Substitutions in a nanobody against a bacterial Rieske domain

The target is a bacterial Rieske domain-containing protein: MPEFVKVARTDDIPAGQARMVEVNGKEIALFNVGGSLHAIDNTCTHVGGPLCEGEIEGVEVTCPWHGAVFDVTTGQVLGPPAGQGVSRYNVRVDGLDIEVEV

The starting binder is a nanobody, numbered sequentially along its chain: QVQLQESGGGLVQAGGSLRLSCKASGITSRIKNMTWYRQAPGKERELVALITRRGTIYTVDSVKGRFTISRDNVQNTVYLEMNNLKPEDTAVYYCNARIRGSYEYYWGQGTQVTVSS

The two are predicted to dock like this:
């Protein structure tokens, strides 16, 4: 049964930055895009590169290993070598806590 | 708006070398990834190599060690150095550019590479 789980505090992830969190055995990348928080799988669908370490430009992250591009708000793959998107997770803020639905 | 022009294709014997170029013009400051694809007759277009703005490179296994992608950001040109060419490398080679903040790709018209045995 899906539920929201506290994963970080609001000040842990400044605007323009990302952080990986682990929830129920899943690696989830949290992105702060202009004050809006978004969560997707951290594992690039090409060969597993860490998306939280990628270059962020607007809503796009570029995987640091081979340059695959994803939309962090939808999980959609936007550029090769990855050929499929990643899962997206609902995020909410409760007080100072960032919560992800898993 | 970006326009891409490939050049450097031609006929070459197996074992030979070619250098492809792709010059970008237009609003080139927004170009992110630049990519080479190829399409052989009767086959789907396939990825060959890519290079990001920061210089991260990916090359597919079938050409790894033989093909090298590089980028000149001053000339807005991407290159594909192709060595030890094989007949199976025969294809039309296409340049592709990804633009920052856009879901669209821009394509060149392609350049033919023919490798004779």
């Amino acid at each position: 049964m899906p539920e929201f789980v506290k994963v970080a505090r609001t000040d842990d992830i400044p605007a323009g930055q990302a952080r990986m969190v682990e929830v129920n055995g899943k690696e989830i990348a949290l992105f702060n895009v202009g004050g809006s928080l978004h969560a997707i799988d951290n594992t690039c669908t090409h060969v597993g590169g860490p998306l939280c370490e990628g270059e962020i430009e607007g809503v796009e992250v570029t995987c640091p290993w081979h340059g695959a591009v994803f939309d962090v708000t939808t999980g959609q793959v936007l550029g090769p070598p990855a050929g499929q998107g990643v899962s997206r997770y609902n995020v909410r803020v409760d007080g100072l806590d960032i919560e992800v639905e898993v | 708006q970006v326009q891409l022009q490939e050049s450097g294709g031609g006929l070459v014997q197996a074992g030979g070398s070619l250098r492809l170029s792709c010059k970008a013009s237009g609003i080139t400051s927004r170009i992110k990834n630049m990519t080479w694809y190829r399409q052989a007759p009767g086959k789907e277009r396939e990825l060959v190599a890519l290079i990001t703005r920061r210089g991260t490179i990916y090359t597919v296994d079938s050409v790894k060690g033989r093909f090298t992608i590089s980028r000149d950001n001053v000339q807005n040109t991407v290159y594909l150095e192709m060595n030890n060419l094989k007949p199976e490398d025969t294809a039309v080679y296409y340049c592709n550019a990804r633009i920052r903040g856009s879901y669209e790709y821009y394509w060149g018209q392609g350049t033919q590479v023919t490798v004779s045995s």

Every structure here is computed, and every reported effect rests on a model's assessment of the predicted interface rather than on a measurement.

Does T56I/Y103R render the binder less effective at binding the target? No, it is predicted to be more effective. In CDR2, T56 rests against target H66, and the more hydrophobic isoleucine reaches target P64 as well. In CDR3, Y103 hydrogen bonds to target D71 and lies against L78, whereas arginine forms a salt bridge with D71. Binder R53 also gains a salt bridge to target E55, while binder K32 loses its hydrogen bond to target T62. Wider nonpolar contact and better charge pairing could each contribute. This mutant becomes the running best.

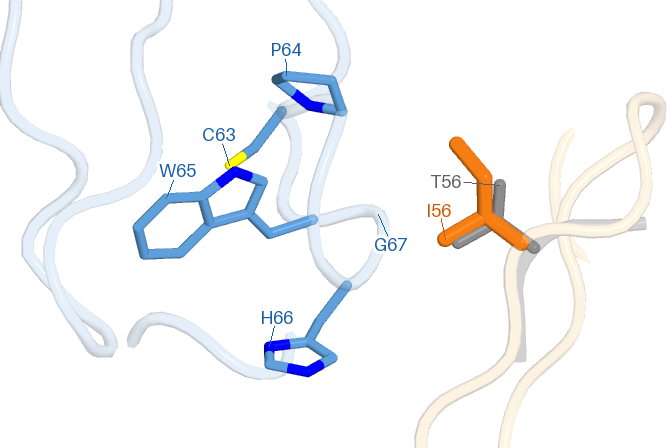
T56I is shown near target P64, H66 and G67, with the old side chain gray, the new one orange and target residues blue. These views use one predicted model apiece and draw its polar contacts as dashes; the text counts only contacts that most of the models share.

Is predicted binding lower or higher after I57V/R103P? Neither; it is essentially the same. Position 57 in CDR2 only grazes target H66 with either side chain. Proline at 103 gives up the salt bridge to target D71 and makes no lasting contact, which suggests that the bridge is dispensable. The running best stays.

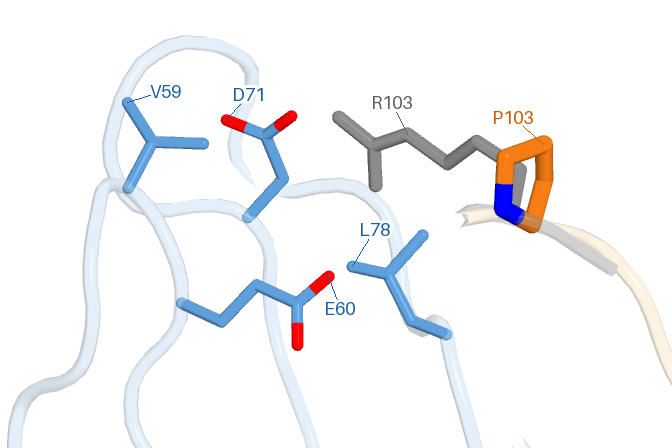
R103P is shown near target E60, D71 and L78.

Assess whether the N33Y/R53N mutant is likely to gain or lose affinity. It is predicted to lose a great deal. N33 in CDR1 hydrogen bonds to the backbone of target G67, and R53 in CDR2 pairs with target E55 and E57. The mutant cannot be placed reliably on the target, so its contacts are unknown. Tyrosine may be too bulky so close to the target backbone, and asparagine lacks arginine's reach and charge. Neither substitution is kept.

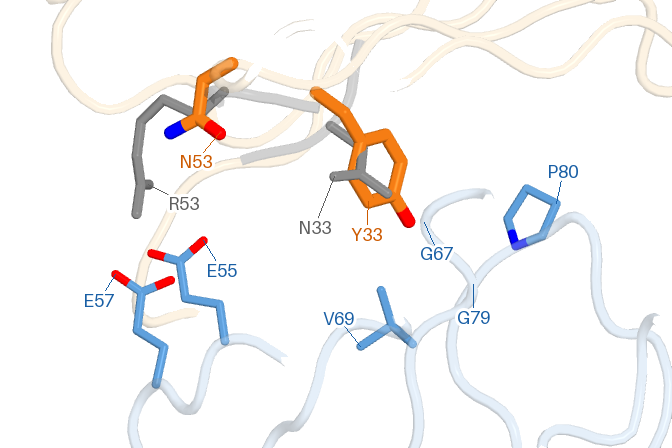
N33Y/R53N is shown near target E55, E57, G67 and P80.

If R103I/Y105W were made, would binding suffer? No, it is predicted to hold steady. Isoleucine at 103 drops the salt bridge to target D71. Further along CDR3, Y105 hydrogen bonds to the backbone of target L78, while tryptophan only brushes that residue. Two polar contacts go at no apparent cost, so neither seems to anchor the complex. The running best is unchanged.

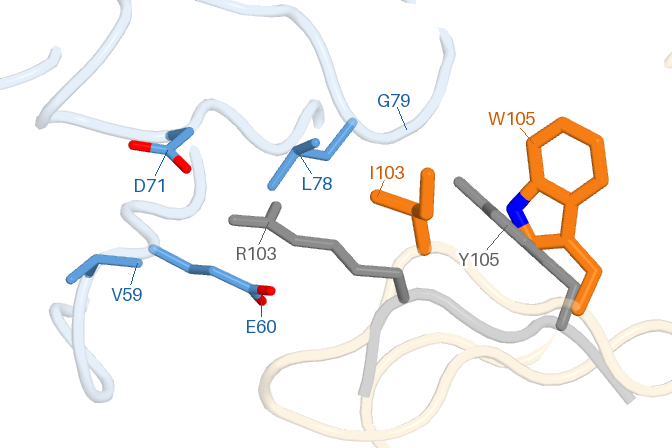
R103I/Y105W is shown near target D71, L78 and G79.

Evaluate M34V/S102T: better binder, worse binder, or equivalent? Better, by prediction. Position 34 in CDR1 has no lasting target contact before or after, and position 102 in CDR3 only skims target E60. The new contacts arise elsewhere: binder K32 regains its hydrogen bond to target T62, and binder R98 adds one to the backbone of target L78. The beta-branched replacements may help indirectly by restricting how the loops sit. Both are carried forward.

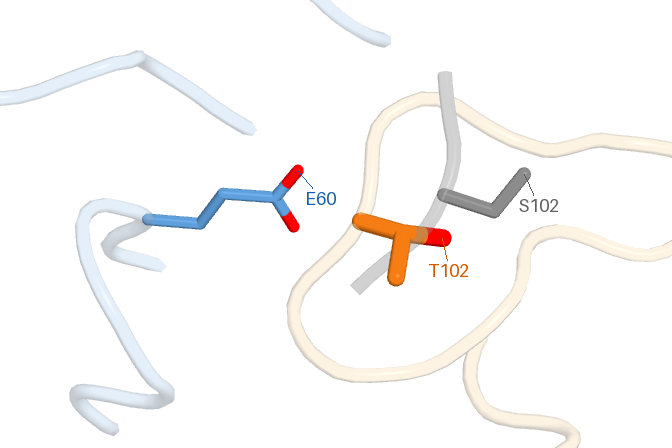
S102T is shown beside target E60.

Does Y105Q make the binder less effective? No, the model expects it to be more effective. In the running best, Y105 no longer holds a steady contact with the target, and glutamine makes none either. Binder K32 even loses its hydrogen bond to target T62, so the contacts do not explain the gain. Q105 joins the running best.

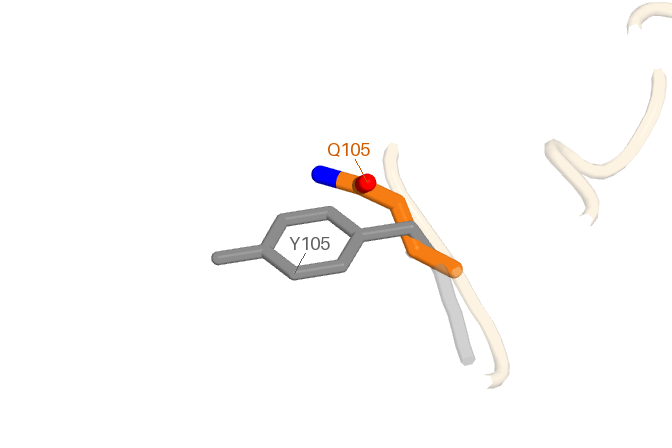
Y105Q is shown with no target residue near enough to draw.

Is predicted binding lower or higher after R54F/T102S? Lower. Both arginine and phenylalanine at 54, in CDR2, lie against target E55, and position 102 remains on the fringe of target E60. Binder R53, however, loses its salt bridge to E55. Removing a positive charge beside this acidic strand is a plausible cost, though the serine may contribute. The pair is discarded.

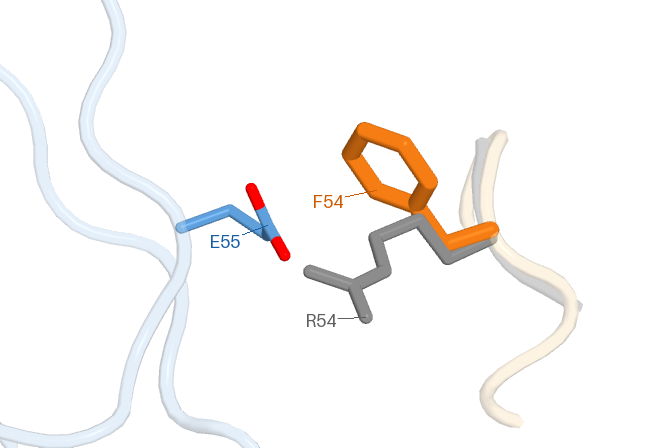
R54F is shown beside target E55.

Assess whether L50N/T102S/R103L is likely to gain or lose affinity. A large loss is predicted. L50 in CDR2 sits against target P80, whereas asparagine makes only glancing contact with H66, G67 and P80. Leucine at 103 keeps contact with target L78 but loses the D71 salt bridge, position 102 changes little, and binder T52 newly meets target G67. Since position 103 has tolerated other uncharged residues, the likeliest cause is the polar amide at 50, a poor partner for a proline ring. It is not tested alone, and nothing is retained.

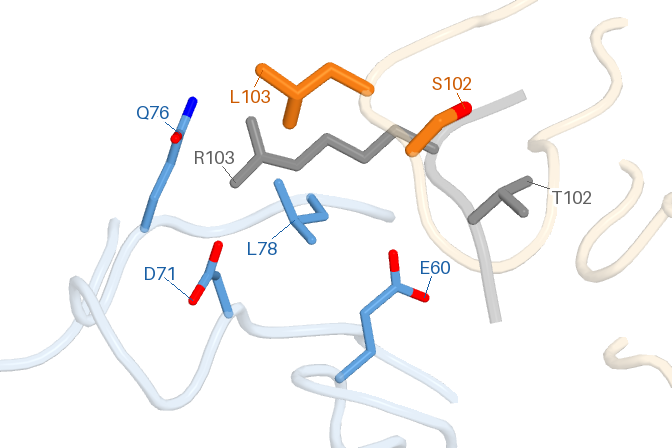
T102S/R103L is shown near target E60, D71 and L78.

If R54F/R98W were made, would binding suffer? Yes, it is predicted to suffer. R98 in CDR3 forms a salt bridge with target E60 and both touches L78 and hydrogen bonds to its backbone. Tryptophan trades the polar links for a broad contact with target L78, G79 and P80, while F54 spreads over target E55, E57 and T62.

The surrounding contacts rearrange too. Binder K32 takes over the bond to the L78 backbone, and binder T52 and I56 meet target G67. However, binder N33 loses its hydrogen bond to G67, R53 its bridge to target E55, and R100 its packing against target E57. The added packing apparently does not repay these losses, and the running best stays.

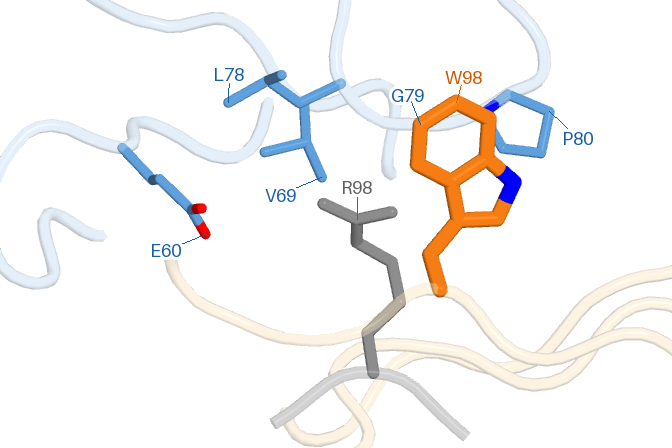
R98W is shown near target E60, L78, G79 and P80.

Evaluate R54F alone: better binder, worse binder, or equivalent? Worse, by prediction. The ring touches target E57 as well as E55, and binder K32 recovers its hydrogen bond to target T62. No contact is lost, so the contacts offer little explanation. Arginine's charge may simply suit the two glutamates better in this setting. R54 remains.

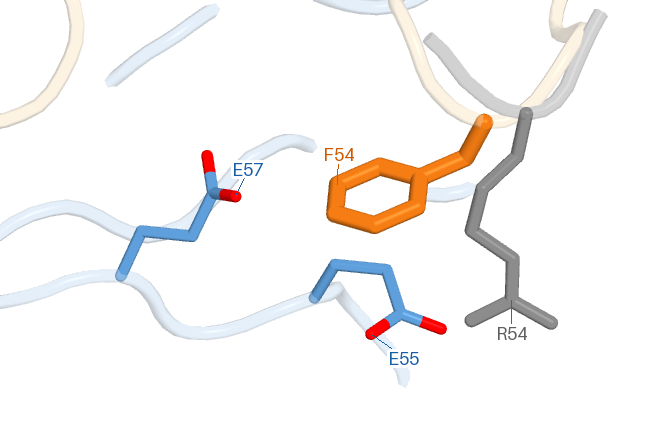
R54F is shown beside target E55 and E57.

Does R98W alone render the binder less effective? Yes, it is predicted to be much less effective. The salt bridge to target E60 and the hydrogen bond to the L78 backbone vanish, and tryptophan covers target L78 and G79 without reaching P80. New hydrogen bonds from binder K32 to target T62 and from the binder G101 backbone to E60 seem to be poor compensation. R98 remains.

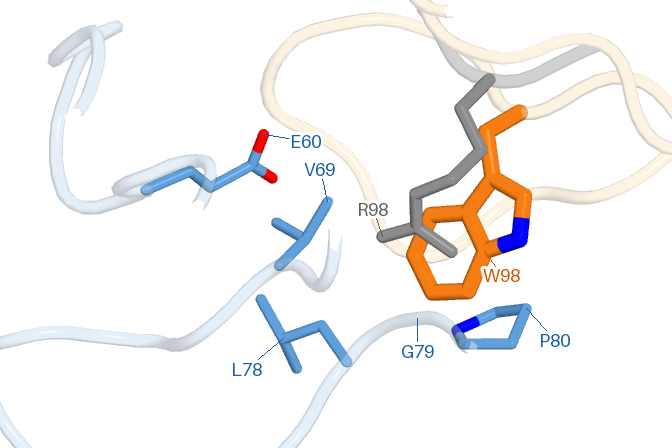
R98W is shown near target E60, V69, L78 and G79.

Is predicted binding lower or higher after N33T/R98W? Much lower. Threonine at 33 gives up the hydrogen bond to the backbone of target G67 and finds no steady replacement. W98 again sacrifices arginine's polar contacts and covers only target L78 and G79. Shortening the side chain at 33 does not rescue the tryptophan here, and the pair is dropped.

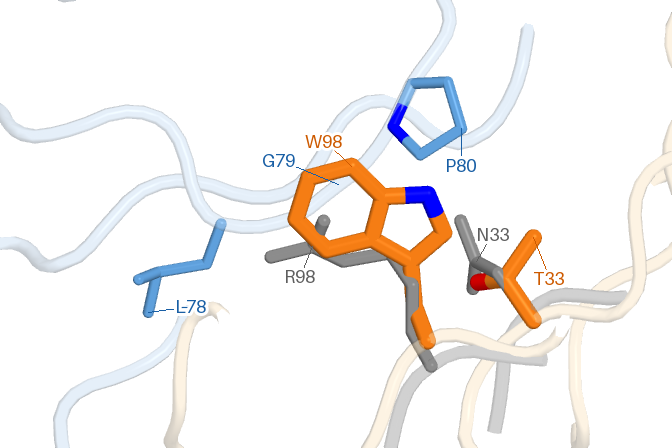
N33T/R98W is shown near target L78, G79 and P80, with the old binder laid onto the new pose.

Assess whether I57L is likely to gain or lose affinity. Likely neither; predicted affinity holds. Leucine, like isoleucine and valine, hardly meets target H66, so the shape of this side chain seems to matter little. The running best keeps I57.

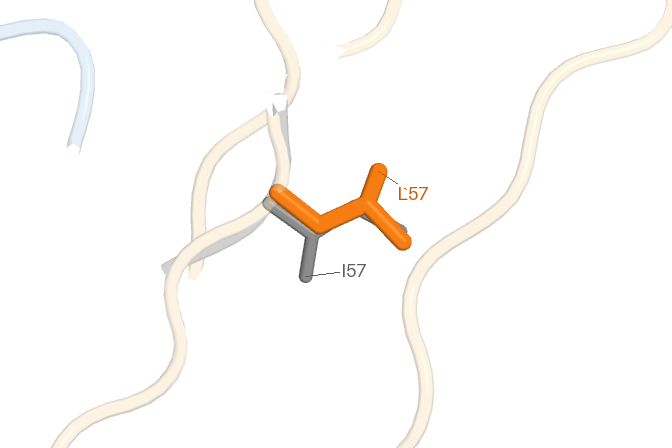
I57L is shown with no target residue near enough to draw.

If R98W/E104D were made, would binding suffer? Yes, the prediction is that it would suffer badly. W98 touches only target L78, with the E60 salt bridge and the backbone hydrogen bond gone. Position 104 in CDR3 has no stable target contact with either acid. The result resembles R98W alone, so tryptophan is the probable cause. Neither is kept.

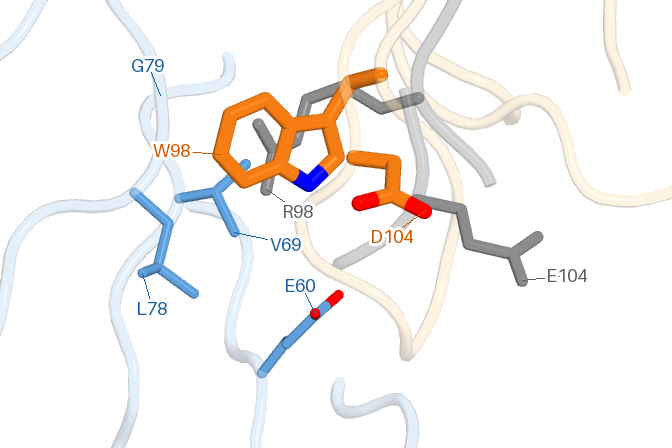
R98W/E104D is shown near target E60, L78 and G79.

Evaluate R100F/R103K: better binder, worse binder, or equivalent? Worse, by prediction. R100 in CDR3 lies along target E57 and forms a salt bridge with it, and phenylalanine keeps only the packing. Lysine at 103 preserves the contacts with target D71 and L78, and binder K32 gains a hydrogen bond to target T62. The missing charge at 100 is therefore the likelier cost. The running best stands.

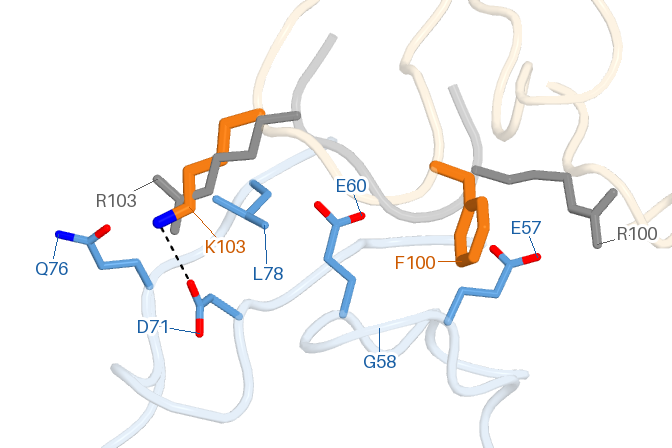
R100F/R103K is shown near target E57, D71 and L78.

Does N33T/R54F/R98W render the binder less effective? No, it is predicted to be more effective. T33 has no steady contact in place of the hydrogen bond to target G67, F54 rests on target E55 and T62, and W98 exchanges arginine's polar links for a span across target L78, G79 and P80. Binder K32 bonds to the L78 backbone, and binder T52 and I56 close onto G67. Binder R53 loses its bridge to E55, R100 its packing on target E57, and R103 its bridge to target D71.

This arrangement resembles that of R54F/R98W, so the comparison shows that N33T helps in that background. Perhaps asparagine, once deprived of its hydrogen bond, is a burden that the smaller threonine relieves. Tryptophan, for its part, reaches P80 only in mutants that also carry F54. The substitutions appear to depend on one another, and all three enter the running best.

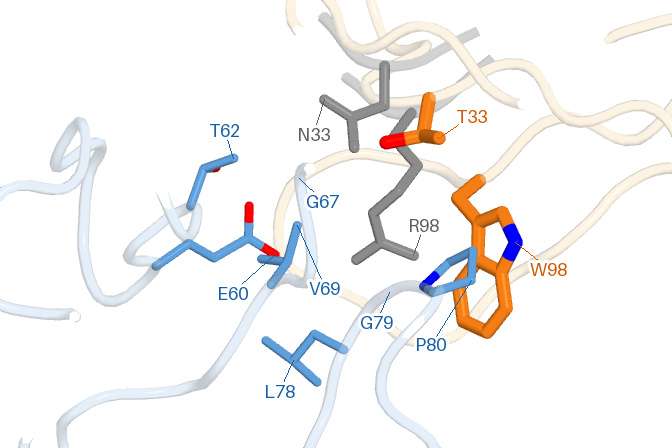
N33T/R98W is shown near target G67, L78, G79 and P80.

Is predicted binding lower or higher after F54Y/I56V/T102L? Far lower. In the running best, F54 covers target E55 and T62, I56 covers target P64, H66 and G67, and T102 skirts target E60 and L78. The mutant yields no trustworthy arrangement on the target. An added hydroxyl at 54, a shorter side chain at 56 or extra bulk at 102 could each upset the fit, and their effects cannot be separated. All are discarded.

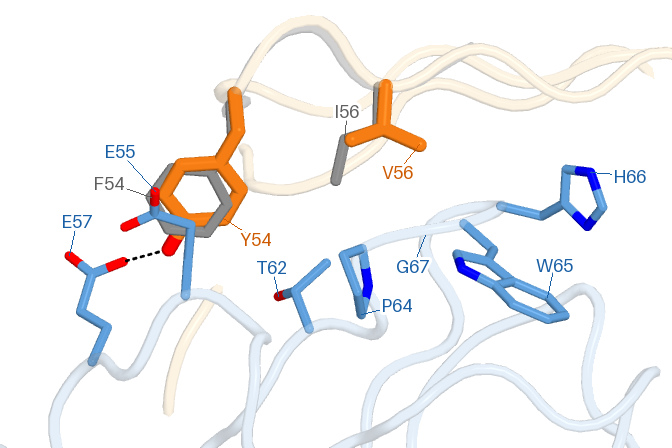
F54Y/I56V is shown near target E55, T62, P64 and H66.

Assess whether R103I/E104D is likely to gain or lose affinity. Likely neither; it is expected to hold. R103 now lies against target Q76 and L78, while isoleucine only brushes Q76, V77 and L78. Position 104 makes no lasting contact either way. This stretch of CDR3 again appears permissive, and the running best is unchanged.

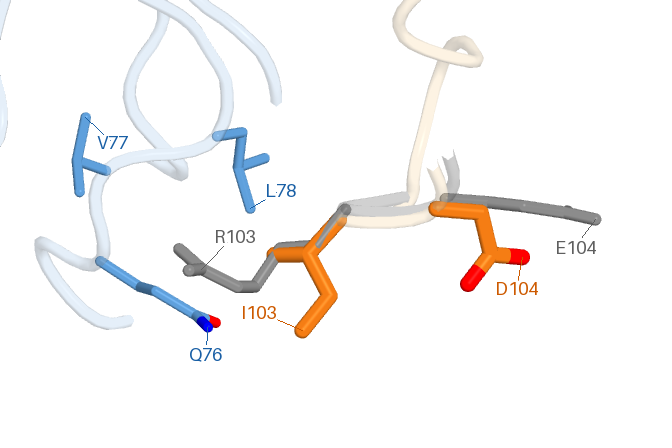
R103I/E104D is shown near target Q76, V77 and L78.

If R53H/R100K were made, would binding suffer? No, it is predicted to improve. Both arginines form salt bridges with target E57. Histidine at 53 offers a hydrogen bond instead, while lysine at 100 keeps its bridge and adds packing against E57. One cation and one compact hydrogen-bonding partner may fit around a single glutamate better than two arginines, though neither substitution is tested alone. Both are kept.

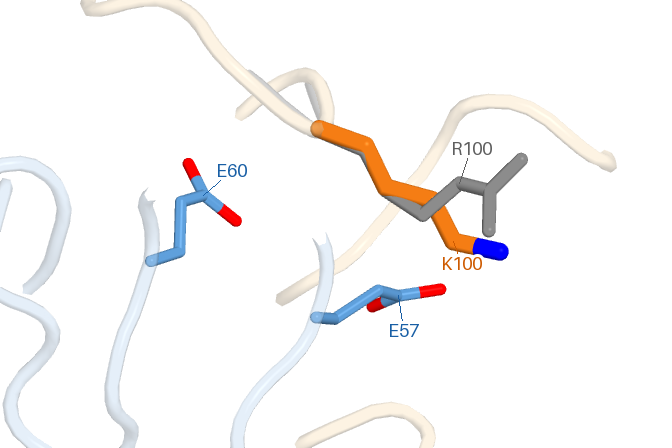
R100K is shown near target E57 and E60.

This last mutant is the best overall and is predicted, with a confidently modelled interface, to bind far better than the starting nanobody. It carries N33T/M34V/R53H/R54F/T56I/R98W/R100K/S102T/Y103R/Y105Q: QVQLQESGGGLVQAGGSLRLSCKASGITSRIKTVTWYRQAPGKERELVALITHFGIIYTVDSVKGRFTISRDNVQNTVYLEMNNLKPEDTAVYYCNAWIKGTREQYWGQGTQVTVSS

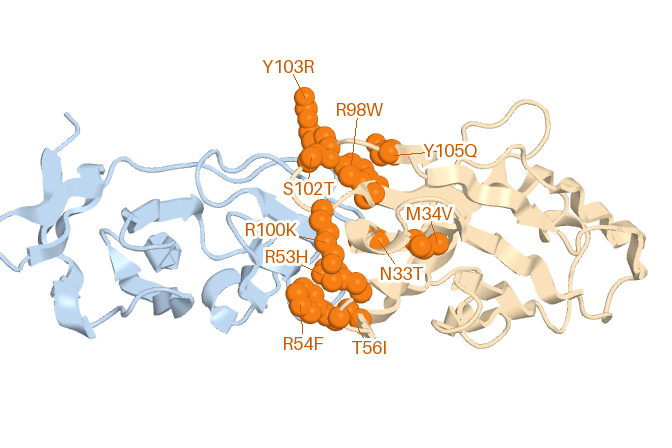
The final complex is shown with the target pale blue, the binder pale orange and the side chains that differ from the start as orange spheres.

The predictions favor a binder that covers the target's loops with nonpolar side chains. Binder L47 and L50 lie on target P80 and P81, I56 on target P64, H66 and G67, and Y58 on target H46, H66 and P81, although L47 and Y58 are never varied. W98 spans target L78 to P80, with the small T33 also against P80 in the final model, while F54 covers target E55, E57 and T62. These three are favored as a set: without the full combination, mutants carrying F54 or W98 are predicted to bind worse than those with arginine at both positions.

Along the target's acidic strands, the predictions favor well-placed charges and hydrogen bonds. Binder K100 and H53 engage target E57, while binder K32 and the G101 backbone engage target E60, with K32 also bonding to the target L78 backbone. Binder positions 57, 103 and 104 appear tolerant, and V34, T102 and Q105 accompany gains despite little direct contact. The changes to avoid, judging from mutants with several substitutions, are a polar residue at 50, loss of the charge at 100, and the combinations N33Y/R53N and F54Y/I56V/T102L.